The target is a PepSY domain-containing protein from Halotalea alkalilenta.

Target sequence: MALTWSIAPARAELDQNDALDLTEQGKILPLEEIIAQARHFHEGKLIEAMLEYHAPHYVYRLEILDEHGQVWDVLFDAASGERITTE

Starting nanobody, numbered sequentially along its chain: QVQLQESGGGLVQAGGSLRLSCAVSGSTLRLLIMDWYRQAPGKQRELVASLLRSGRALYADSVKGRFTITRDNAKNTVYLQMNSLKPEDTAVYYCHAIYYSGTSFFGFDEYWGQGTQVTVSS

Here is the predicted structure of the unmutated complex.
């Protein structure tokens, strides 16, 4: 199927300034709290972290490299710090 | 470049206390998440304690109430106070740091110390 372009539903990546503003407003947890949660769930190296808006929620996406060389995307609700399971 | 140097390990009797130190150079502690890990022979390395940049401390269940992680920003040093030590606490203890600037979403740097041996005799 050749739909190479589609409008994603209500999702947007946020930059560092947005993350700082939201943290100062108390709308999301600081990234370090999310990192602490992630380390209890997945053992591995944190490669990358992104803040996304999945209306009406803010979501942290963490990429973790495990000891077998696989990369995992792990999602957390940015306000509560709770793991989001997509399956 | 951040460098970590542990000290304070040694031999102690069960029930005793020991304080580990991790001297940090190359960065202020305010930019670092600081951890203590340990690894006993034949076992996987495990996170023991974490001190977030905010100052909030987190502990593994196996050490809660016995171990305390703290920092002294003026000396750029992190400590692990270990009380009520048990033979199962015997391990090499590693200082570990995660650096990222502000709320950066690209690139995290991790640093490890060389480790210090803690041996708890029964």
């Amino acid at each position: 199927m050749a739909l190479t372009w589609s409008i994603a539903p209500a999702r947007a990546e946020l930059d560092q300034n947005d993350a700082l503003d939201l943290t100062e407003q108390g709308k999301i947890l600081p990234l370090e709290e999310i990192i602490a949660q992630a380390r209890h769930f997945h053992e591995g190296k944190l490669i990358e972290a992104m803040l996304e808006y999945h209306a009406p929620h803010y979501v942290y996406r963490l990429e973790i490299l495990d000891e077998h060389g696989q990369v995992w995307d792990v999602l957390f609700d940015a306000a509560s710090g709770e793991r989001i399971t997509t399956e | 470049q951040v460098q970590l140097q542990e000290s304070g390990g040694g031999l102690v009797q069960a029930g005793g206390s020991l304080r580990l130190s991790c001297a940090v150079s190359g960065s202020t502690l305010r930019l670092l998440i600081m951890d203590w890990y340990r690894q006993a022979p034949g076992k996987q390395r495990e996170l023991v304690a974490s001190l977030l940049r905010s100052g909030r401390a987190l502990y593994a269940d196996s050490v809660k109430g016995r171990f305390t992680i703290t920092r002294d920003n003026a000396k750029n040093t992190v400590y692990l106070q270990m009380n009520s030590l048990k033979p199962e606490d015997t391990a090499v203890y590693y200082c570990h740091a995660i650096y990222y600037s502000g709320t950066s979403f690209f690139g995290f740097d991790e640093y490890w110390g060389q480790g210090t041996q803690v041996t708890v005799s029964s």

Every structure and effect described here comes from a computed prediction rather than a measurement.

## Candidate 1

Problem: Binder Ile33 and Tyr100 both rest on target Ile35, which binder Ile98 grazes. Tyr100 also hydrogen-bonds to the target's Glu32 backbone. What do I33N, I98K and Y100D do?

Solution: Predicted binding is sharply reduced, and no reliable pose emerges. Surrounding a hydrophobic helix residue with polar and charged groups is probably costly.

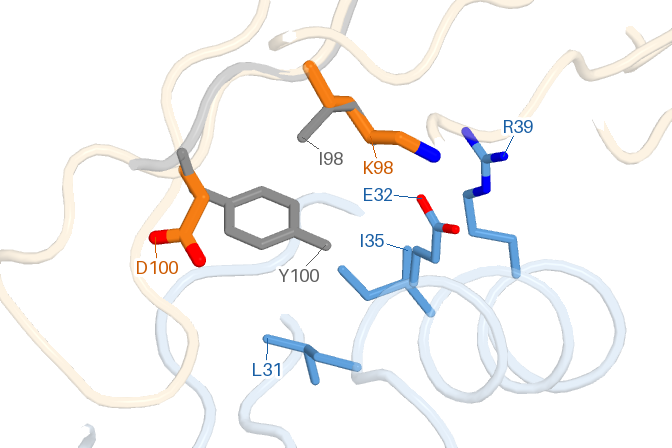
Y100D and I98K overlaid on the earlier pose by target Leu31, Glu32, Ile35 and Arg39, with old side chains gray, new ones orange and target residues blue. Here and below, any dashes link polar atoms that lie close in one sampled model; the text counts only contacts that most of the models share.

## Candidate 2

Problem: Binder Arg53 forms a salt bridge with target Glu32, while three CDR3 phenylalanines cover the target strand around Ala49. How do R53L, F105P, F106G and F108L fare?

Solution: The candidate ranks far lower. With no dependable pose, the loss cannot be traced to either loop.

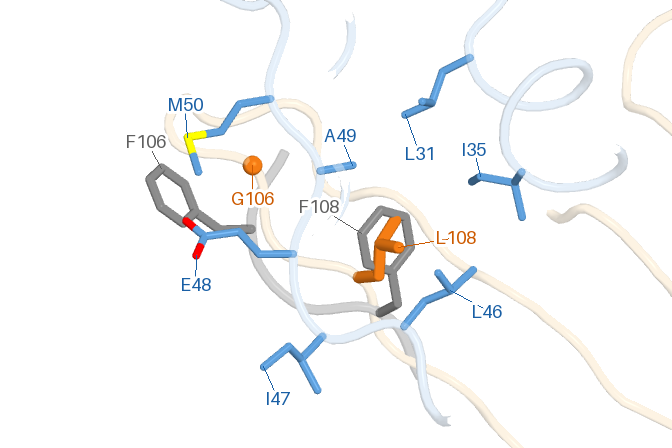
F108L and F106G beside target Leu31, Ile35 and Leu46 to Met50.

## Candidate 3

Problem: What happens when R53A alone removes the binder's salt bridge to target Glu32?

Solution: Predicted binding is improved, and R53A is carried forward. Ala53 still sits against Glu32, and binder Leu52 now reaches target Ala36, although binder Arg56 and Tyr100 lose some packing. A small side chain may let CDR2 settle better against the helix.

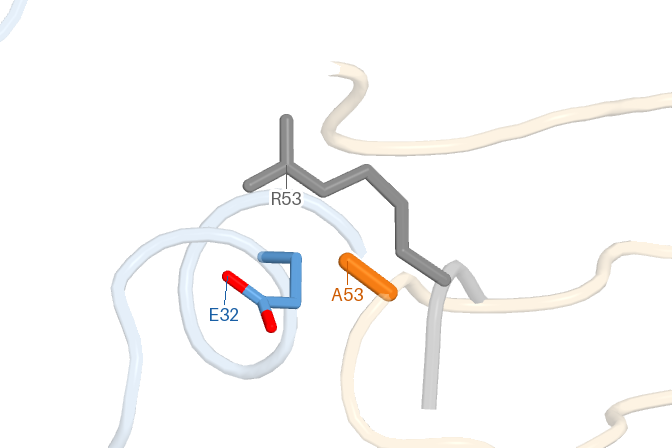
R53A next to target Glu32.

## Candidate 4

Problem: Binder Ile33 lies against target Glu32 and Ile35, and binder Arg56 pairs with target Glu33. The binder's Thr103 and Glu110 are peripheral. What follows from I33F, R56Y, T103I and E110S?

Solution: Computed binding goes down steeply, leaving the placement uncertain. A ring at position 33 may crowd the helix, and tyrosine cannot replace arginine's charge.

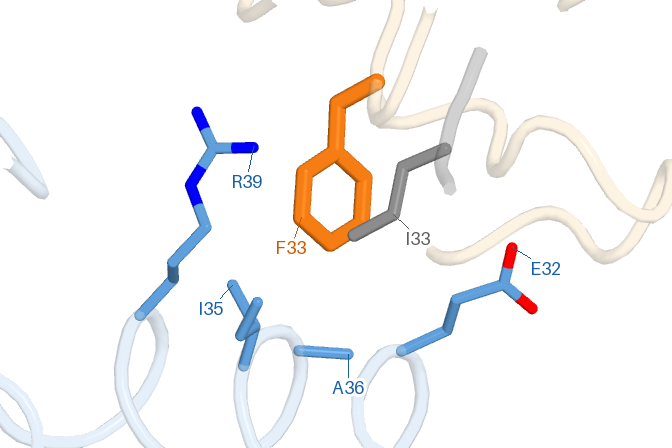
I33F among target Glu32, Ile35, Ala36 and Arg39.

## Candidate 5

Problem: Binder Leu52 meets the target helix, which Leu58 skims. Binder Phe105 touches target Glu13 and Met50, and binder Phe108 spans helix and strand. How do L52M, L58T, F105Q and F108P rank?

Solution: They rank lower than the best design so far. Met52 lacks the contact with target Ala36, Pro108 misses target Leu31 and Ile35, and binder Phe106 loses its backbone hydrogen bond to target Ala49. These losses probably outweigh a new bond from binder Glu110 to target Leu46.

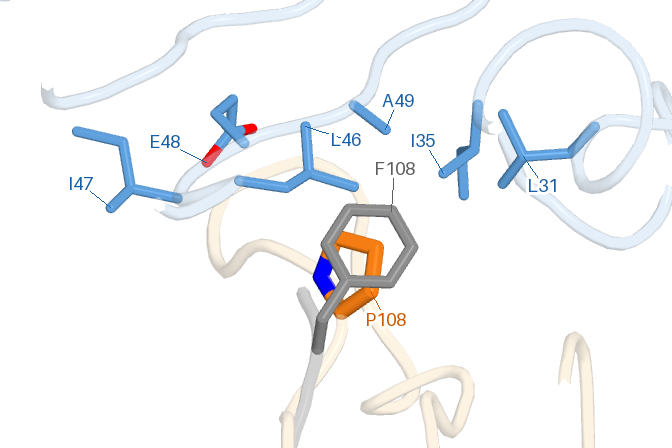
F108P with target Leu31, Ile35 and Leu46 to Ala49.

## Candidate 6

Problem: Binder Asp35 makes a salt bridge with target Arg39. What does D35G do?

Solution: This single edit is predicted to impair binding severely, and no trustworthy complex results. The charge pair is likely an anchor, though glycine could also loosen the nanobody itself.

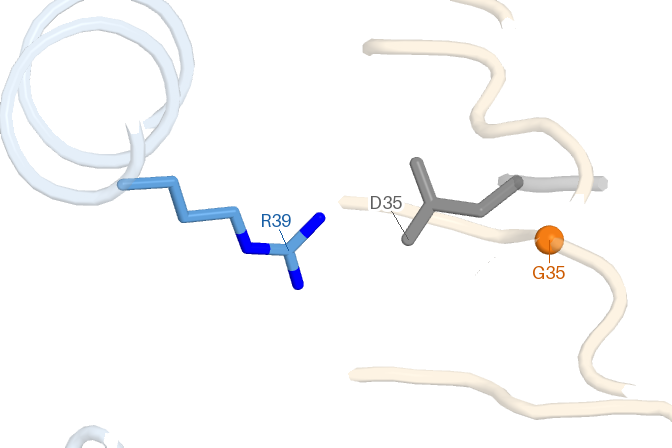
D35G opposite target Arg39.

## Candidate 7

Problem: Binder Asp35 pairs with target Arg39, binder Leu52 and Ser54 meet target Glu32 and Glu33, and binder Phe108 covers helix and strand. What about D35W, L52H, S54H and F108P?

Solution: Predicted binding is greatly reduced, with no clear pose. Losing Asp35 may be enough to explain this, but the other edits could contribute.

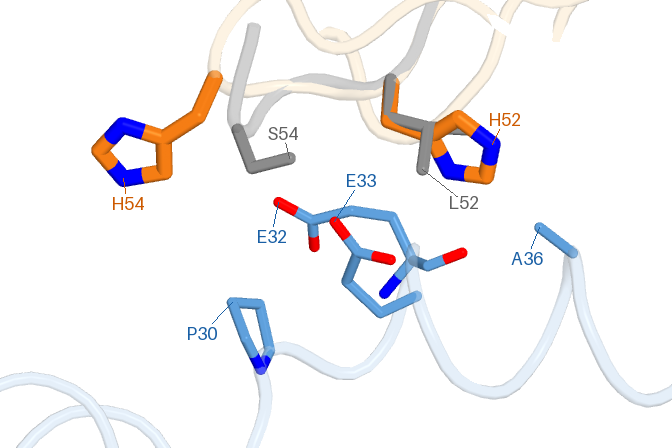
S54H and L52H overlaid on the earlier pose, near target Pro30, Glu32, Glu33 and Ala36.

## Candidate 8

Problem: Binder Tyr100 and Phe108 share target Leu31, while binder Ser104 brushes target Asp15. How do Y100N, S104R and F108H fare?

Solution: The candidate ranks much lower and cannot be placed reliably. Histidine may be too polar for the hydrophobic patch beneath position 108.

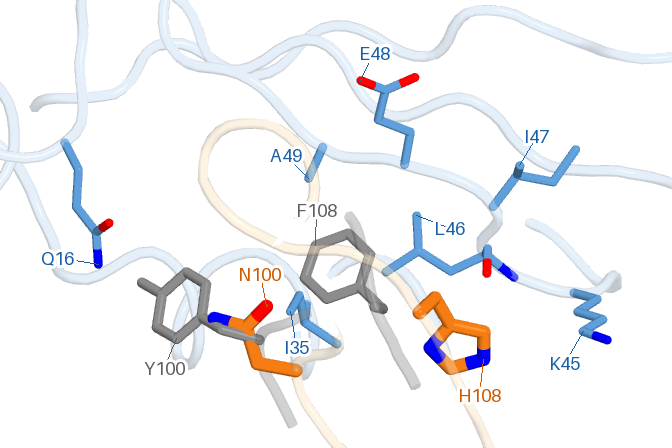
F108H and Y100N with target Gln16, Ile35 and Lys45 to Ala49.

## Candidate 9

Problem: Binder Arg30 touches target Leu20, and binder Asp35 holds target Arg39. The binder's Leu58 and Ile98 only skim the helix. What do R30Y, D35E, L58D and I98Y do?

Solution: Computed binding goes far down, without a convincing pose. Glutamate keeps the charge, but its extra length, or a bulky Tyr98 nearby, might disturb the pairing with Arg39.

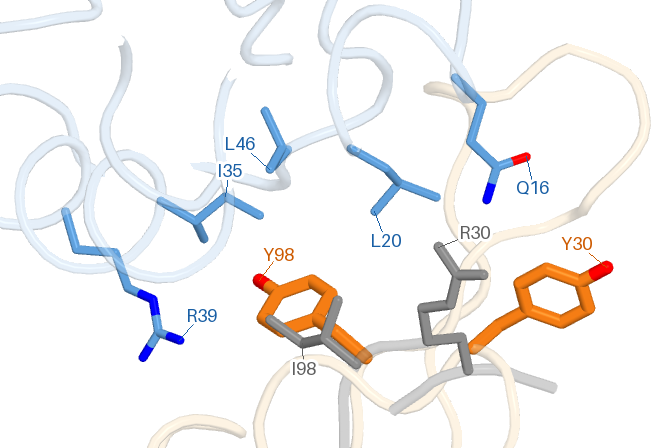
I98Y and R30Y with target Gln16, Leu20, Ile35, Arg39 and Leu46.

## Candidate 10

Problem: Binder Leu52 and Arg56 both engage target Glu33, and binder Glu110 grazes target Lys45 and Leu46. What comes of L52R, R56N and E110D?

Solution: They are predicted to impair binding strongly, and the pose is unresolved. A new positive charge near the glutamates apparently cannot make up for leucine's packing and the existing salt bridge.

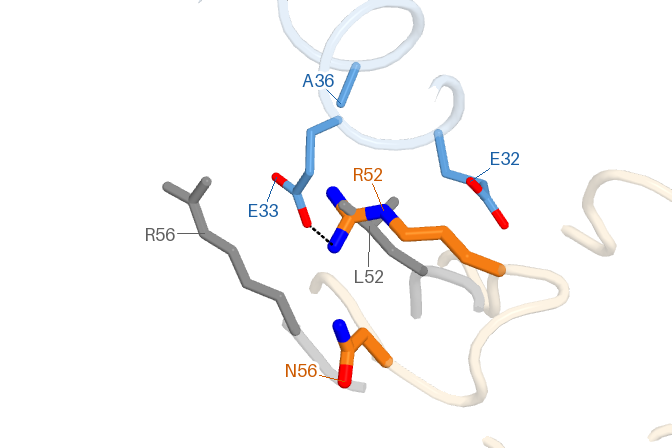
L52R and R56N facing target Glu32, Glu33 and Ala36.

## Candidate 11

Problem: Binder Leu32 and Ala53 both lean on target Glu32, while binder Ile98 and Thr103 make only glancing contact. How do L32W, A53Y, I98Q and T103Q rank?

Solution: They rank far lower, with no dependable placement. Two large rings may not fit against this end of the helix.

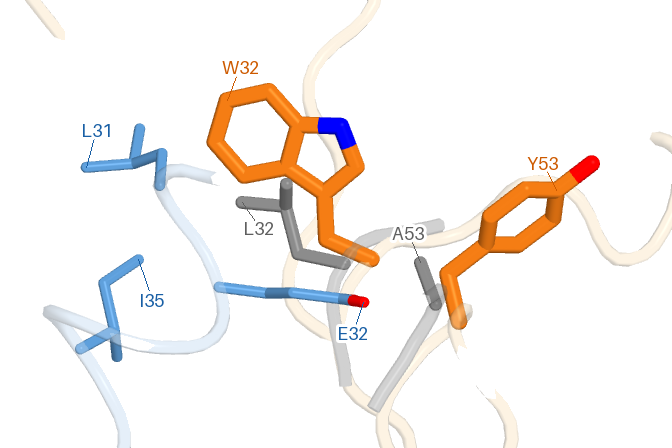
L32W and A53Y by target Leu31, Glu32 and Ile35.

## Candidate 12

Problem: Binder Ser50 lies near target Arg39, and binder Leu52 rests on the helix. Binder Phe106 contacts target Gln16, Leu31 and Ala49, among others. What do S50G, L52V and F106I do?

Solution: Predicted binding is heavily reduced, and no firm pose appears. Trimming CDR2 may weaken its packing, or beta-branched isoleucine may hinder backbone pairing with Ala49.

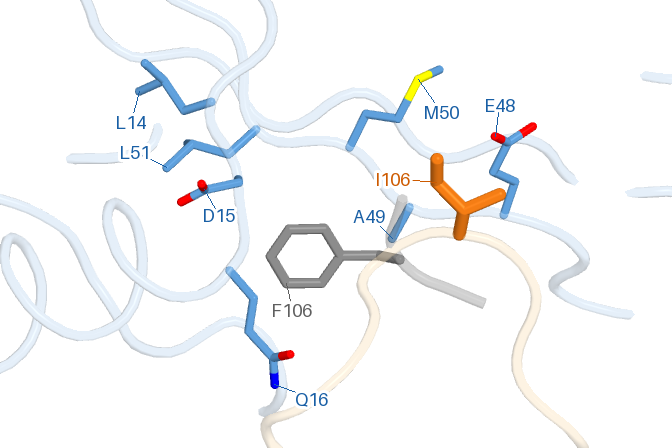
F106I with target Leu14 to Gln16 and Glu48 to Leu51.

## Candidate 13

Problem: Binder Ser54 hydrogen-bonds to target Glu32 and Glu33, and the CDR3 phenylalanines cover the target strand. How do S54N, F105P, F106G and F108L fare?

Solution: Computed binding goes up, and all four edits are kept. Asn54 retains both hydrogen bonds and adds packing against Glu32. Pro105 makes little contact, but Gly106 keeps the backbone bond to target Ala49 and Leu108 adds one to target Ile47. Pairing along the strand may matter more than aromatic bulk.

Candidate 2 has the same CDR3 edits, but with Leu53 and Ser54 instead of Ala53 and Asn54. A poor rank for a group of edits therefore does not rule out each member.

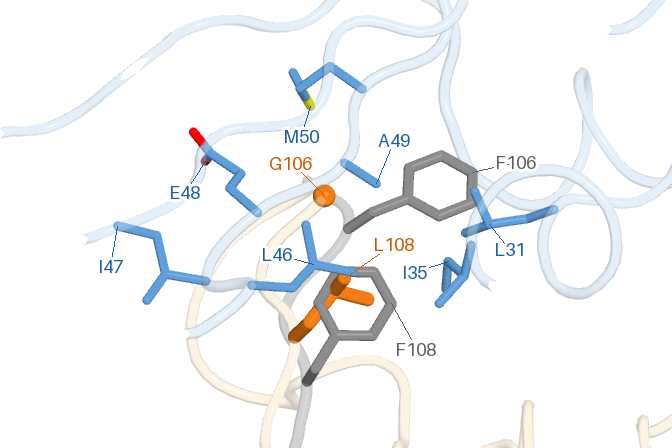
F108L and F106G alongside target Leu31, Ile35 and Leu46 to Met50.

## Candidate 14

Problem: Binder Ser50 just reaches target Arg39. What is the effect of S50K?

Solution: It is predicted to impair binding greatly, leaving no credible pose. Lysine probably crowds and repels Arg39 beside its salt bridge to binder Asp35.

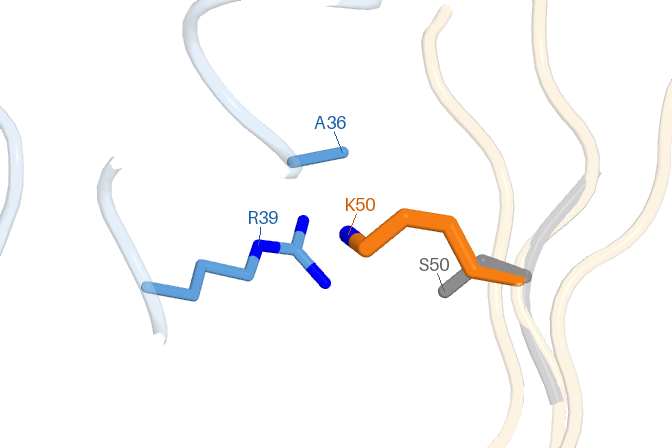
S50K overlaid on the earlier pose, near target Ala36 and Arg39.

## Candidate 15

Problem: Binder Tyr100 touches target Gln16 and Leu31, whereas binder Leu29 and Asp109 have no consistent partner. What follows from L29E, Y100L and D109E?

Solution: The candidate ranks higher and becomes the best design so far. Leu100 keeps only Gln16, neither glutamate engages the target steadily, and binder Arg30 leaves target Leu20. These contacts do not explain the gain.

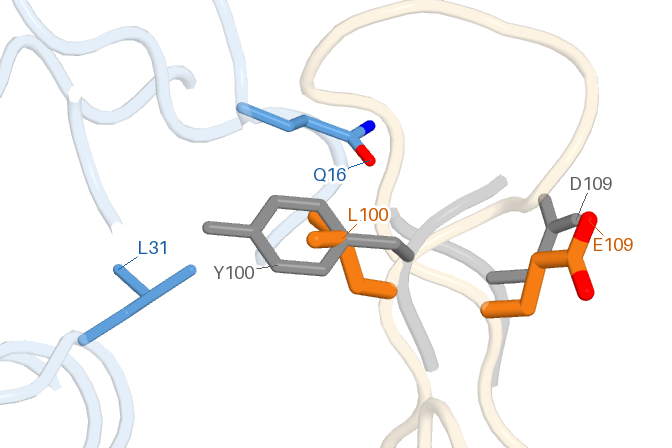
Y100L and D109E with target Gln16 and Leu31.

## Candidate 16

Problem: Binder Asp35, Asn54 and Leu100 meet the target's Arg39, helix glutamates and Gln16, respectively. What do D35Q, N54H and L100I do?

Solution: Computed binding goes down sharply. His54 makes additional helix contacts, Ile100 retains Gln16, and binder Glu110 now pairs with Arg39, which Gln35 hardly reaches. The missing charge at position 35 is the likeliest cause, consistent with D35G.

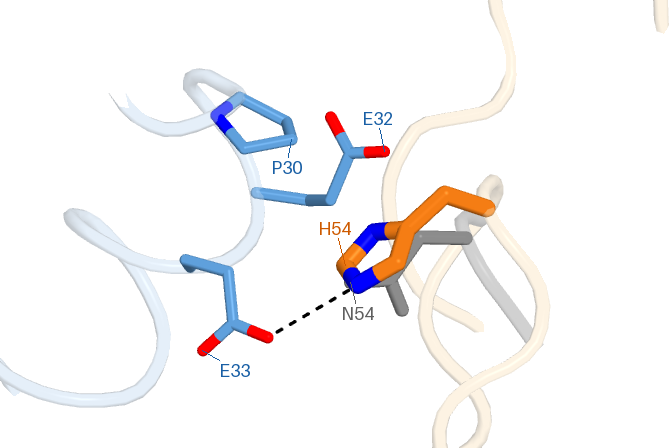
N54H against target Pro30, Glu32 and Glu33.

## Candidate 17

Problem: Binder Ile33 and Arg56 engage the target helix, and binder Gly106 bonds to the target's Ala49 backbone. How do I33Y, R56K and G106Q fare?

Solution: Predicted binding is much reduced, and the nanobody adopts another pose. Tyr33 meets target His57 and Asp77, Gln106 bonds to target Arg61, and Lys56 has no steady partner. Added bulk at 33 or 106 may be incompatible with the original fit.

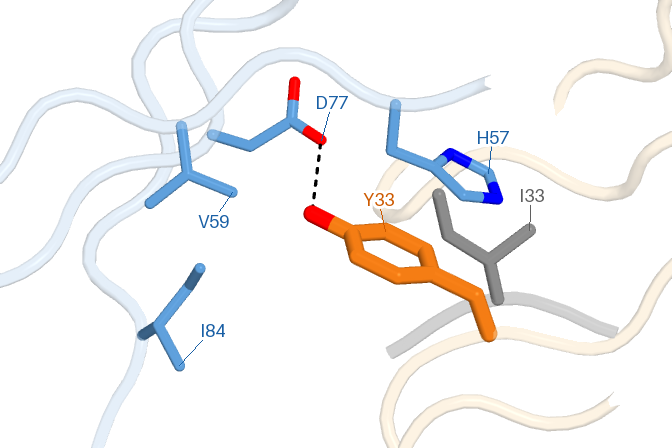
I33Y with the old binder overlaid on the new pose, near target His57, Val59, Asp77 and Ile84.

## What the predictions favor

The overall best is candidate 15, whose predicted binding ranks far higher than the start's, with a moderately confident interface. It carries L29E, R53A, S54N, Y100L, F105P, F106G, F108L and D109E.

Final sequence: QVQLQESGGGLVQAGGSLRLSCAVSGSTERLLIMDWYRQAPGKQRELVASLLANGRALYADSVKGRFTITRDNAKNTVYLQMNSLKPEDTAVYYCHAIYLSGTSPGGLEEYWGQGTQVTVSS

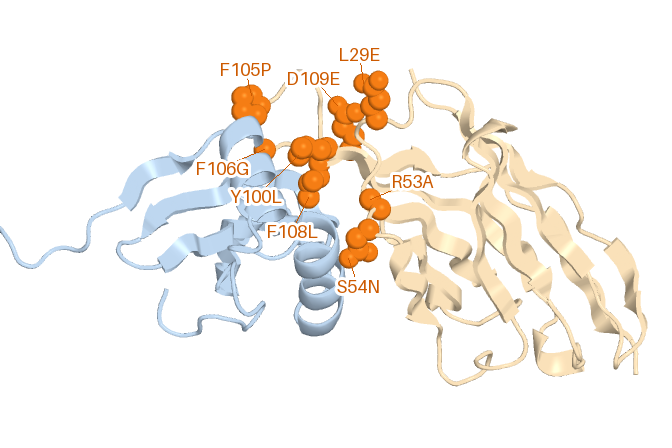
The final complex, with the target pale blue, the binder pale orange and side chains changed from the start as orange spheres.

At target Arg39, the predictions favor binder Asp35 for a salt bridge and a small Ser50 for a hydrogen bond. Along the rest of the helix, they favor the binder's aliphatic Leu32, Ile33, Leu52 and Ile98, a small Ala53, a hydrogen-bonding Asn54, and Arg56 opposite target Glu33. At the strand, binder Gly106 and Leu108 pair backbone to backbone with target Ala49 and Ile47, while the leucine side chain covers target Ile35 and Leu46.

Single edits argue against removing the acid at binder position 35 or placing lysine at 50. Grouped edits suggest, less firmly, avoiding large rings at 32, 33 and 53, polar replacements around target Ile35, and proline or histidine at 108.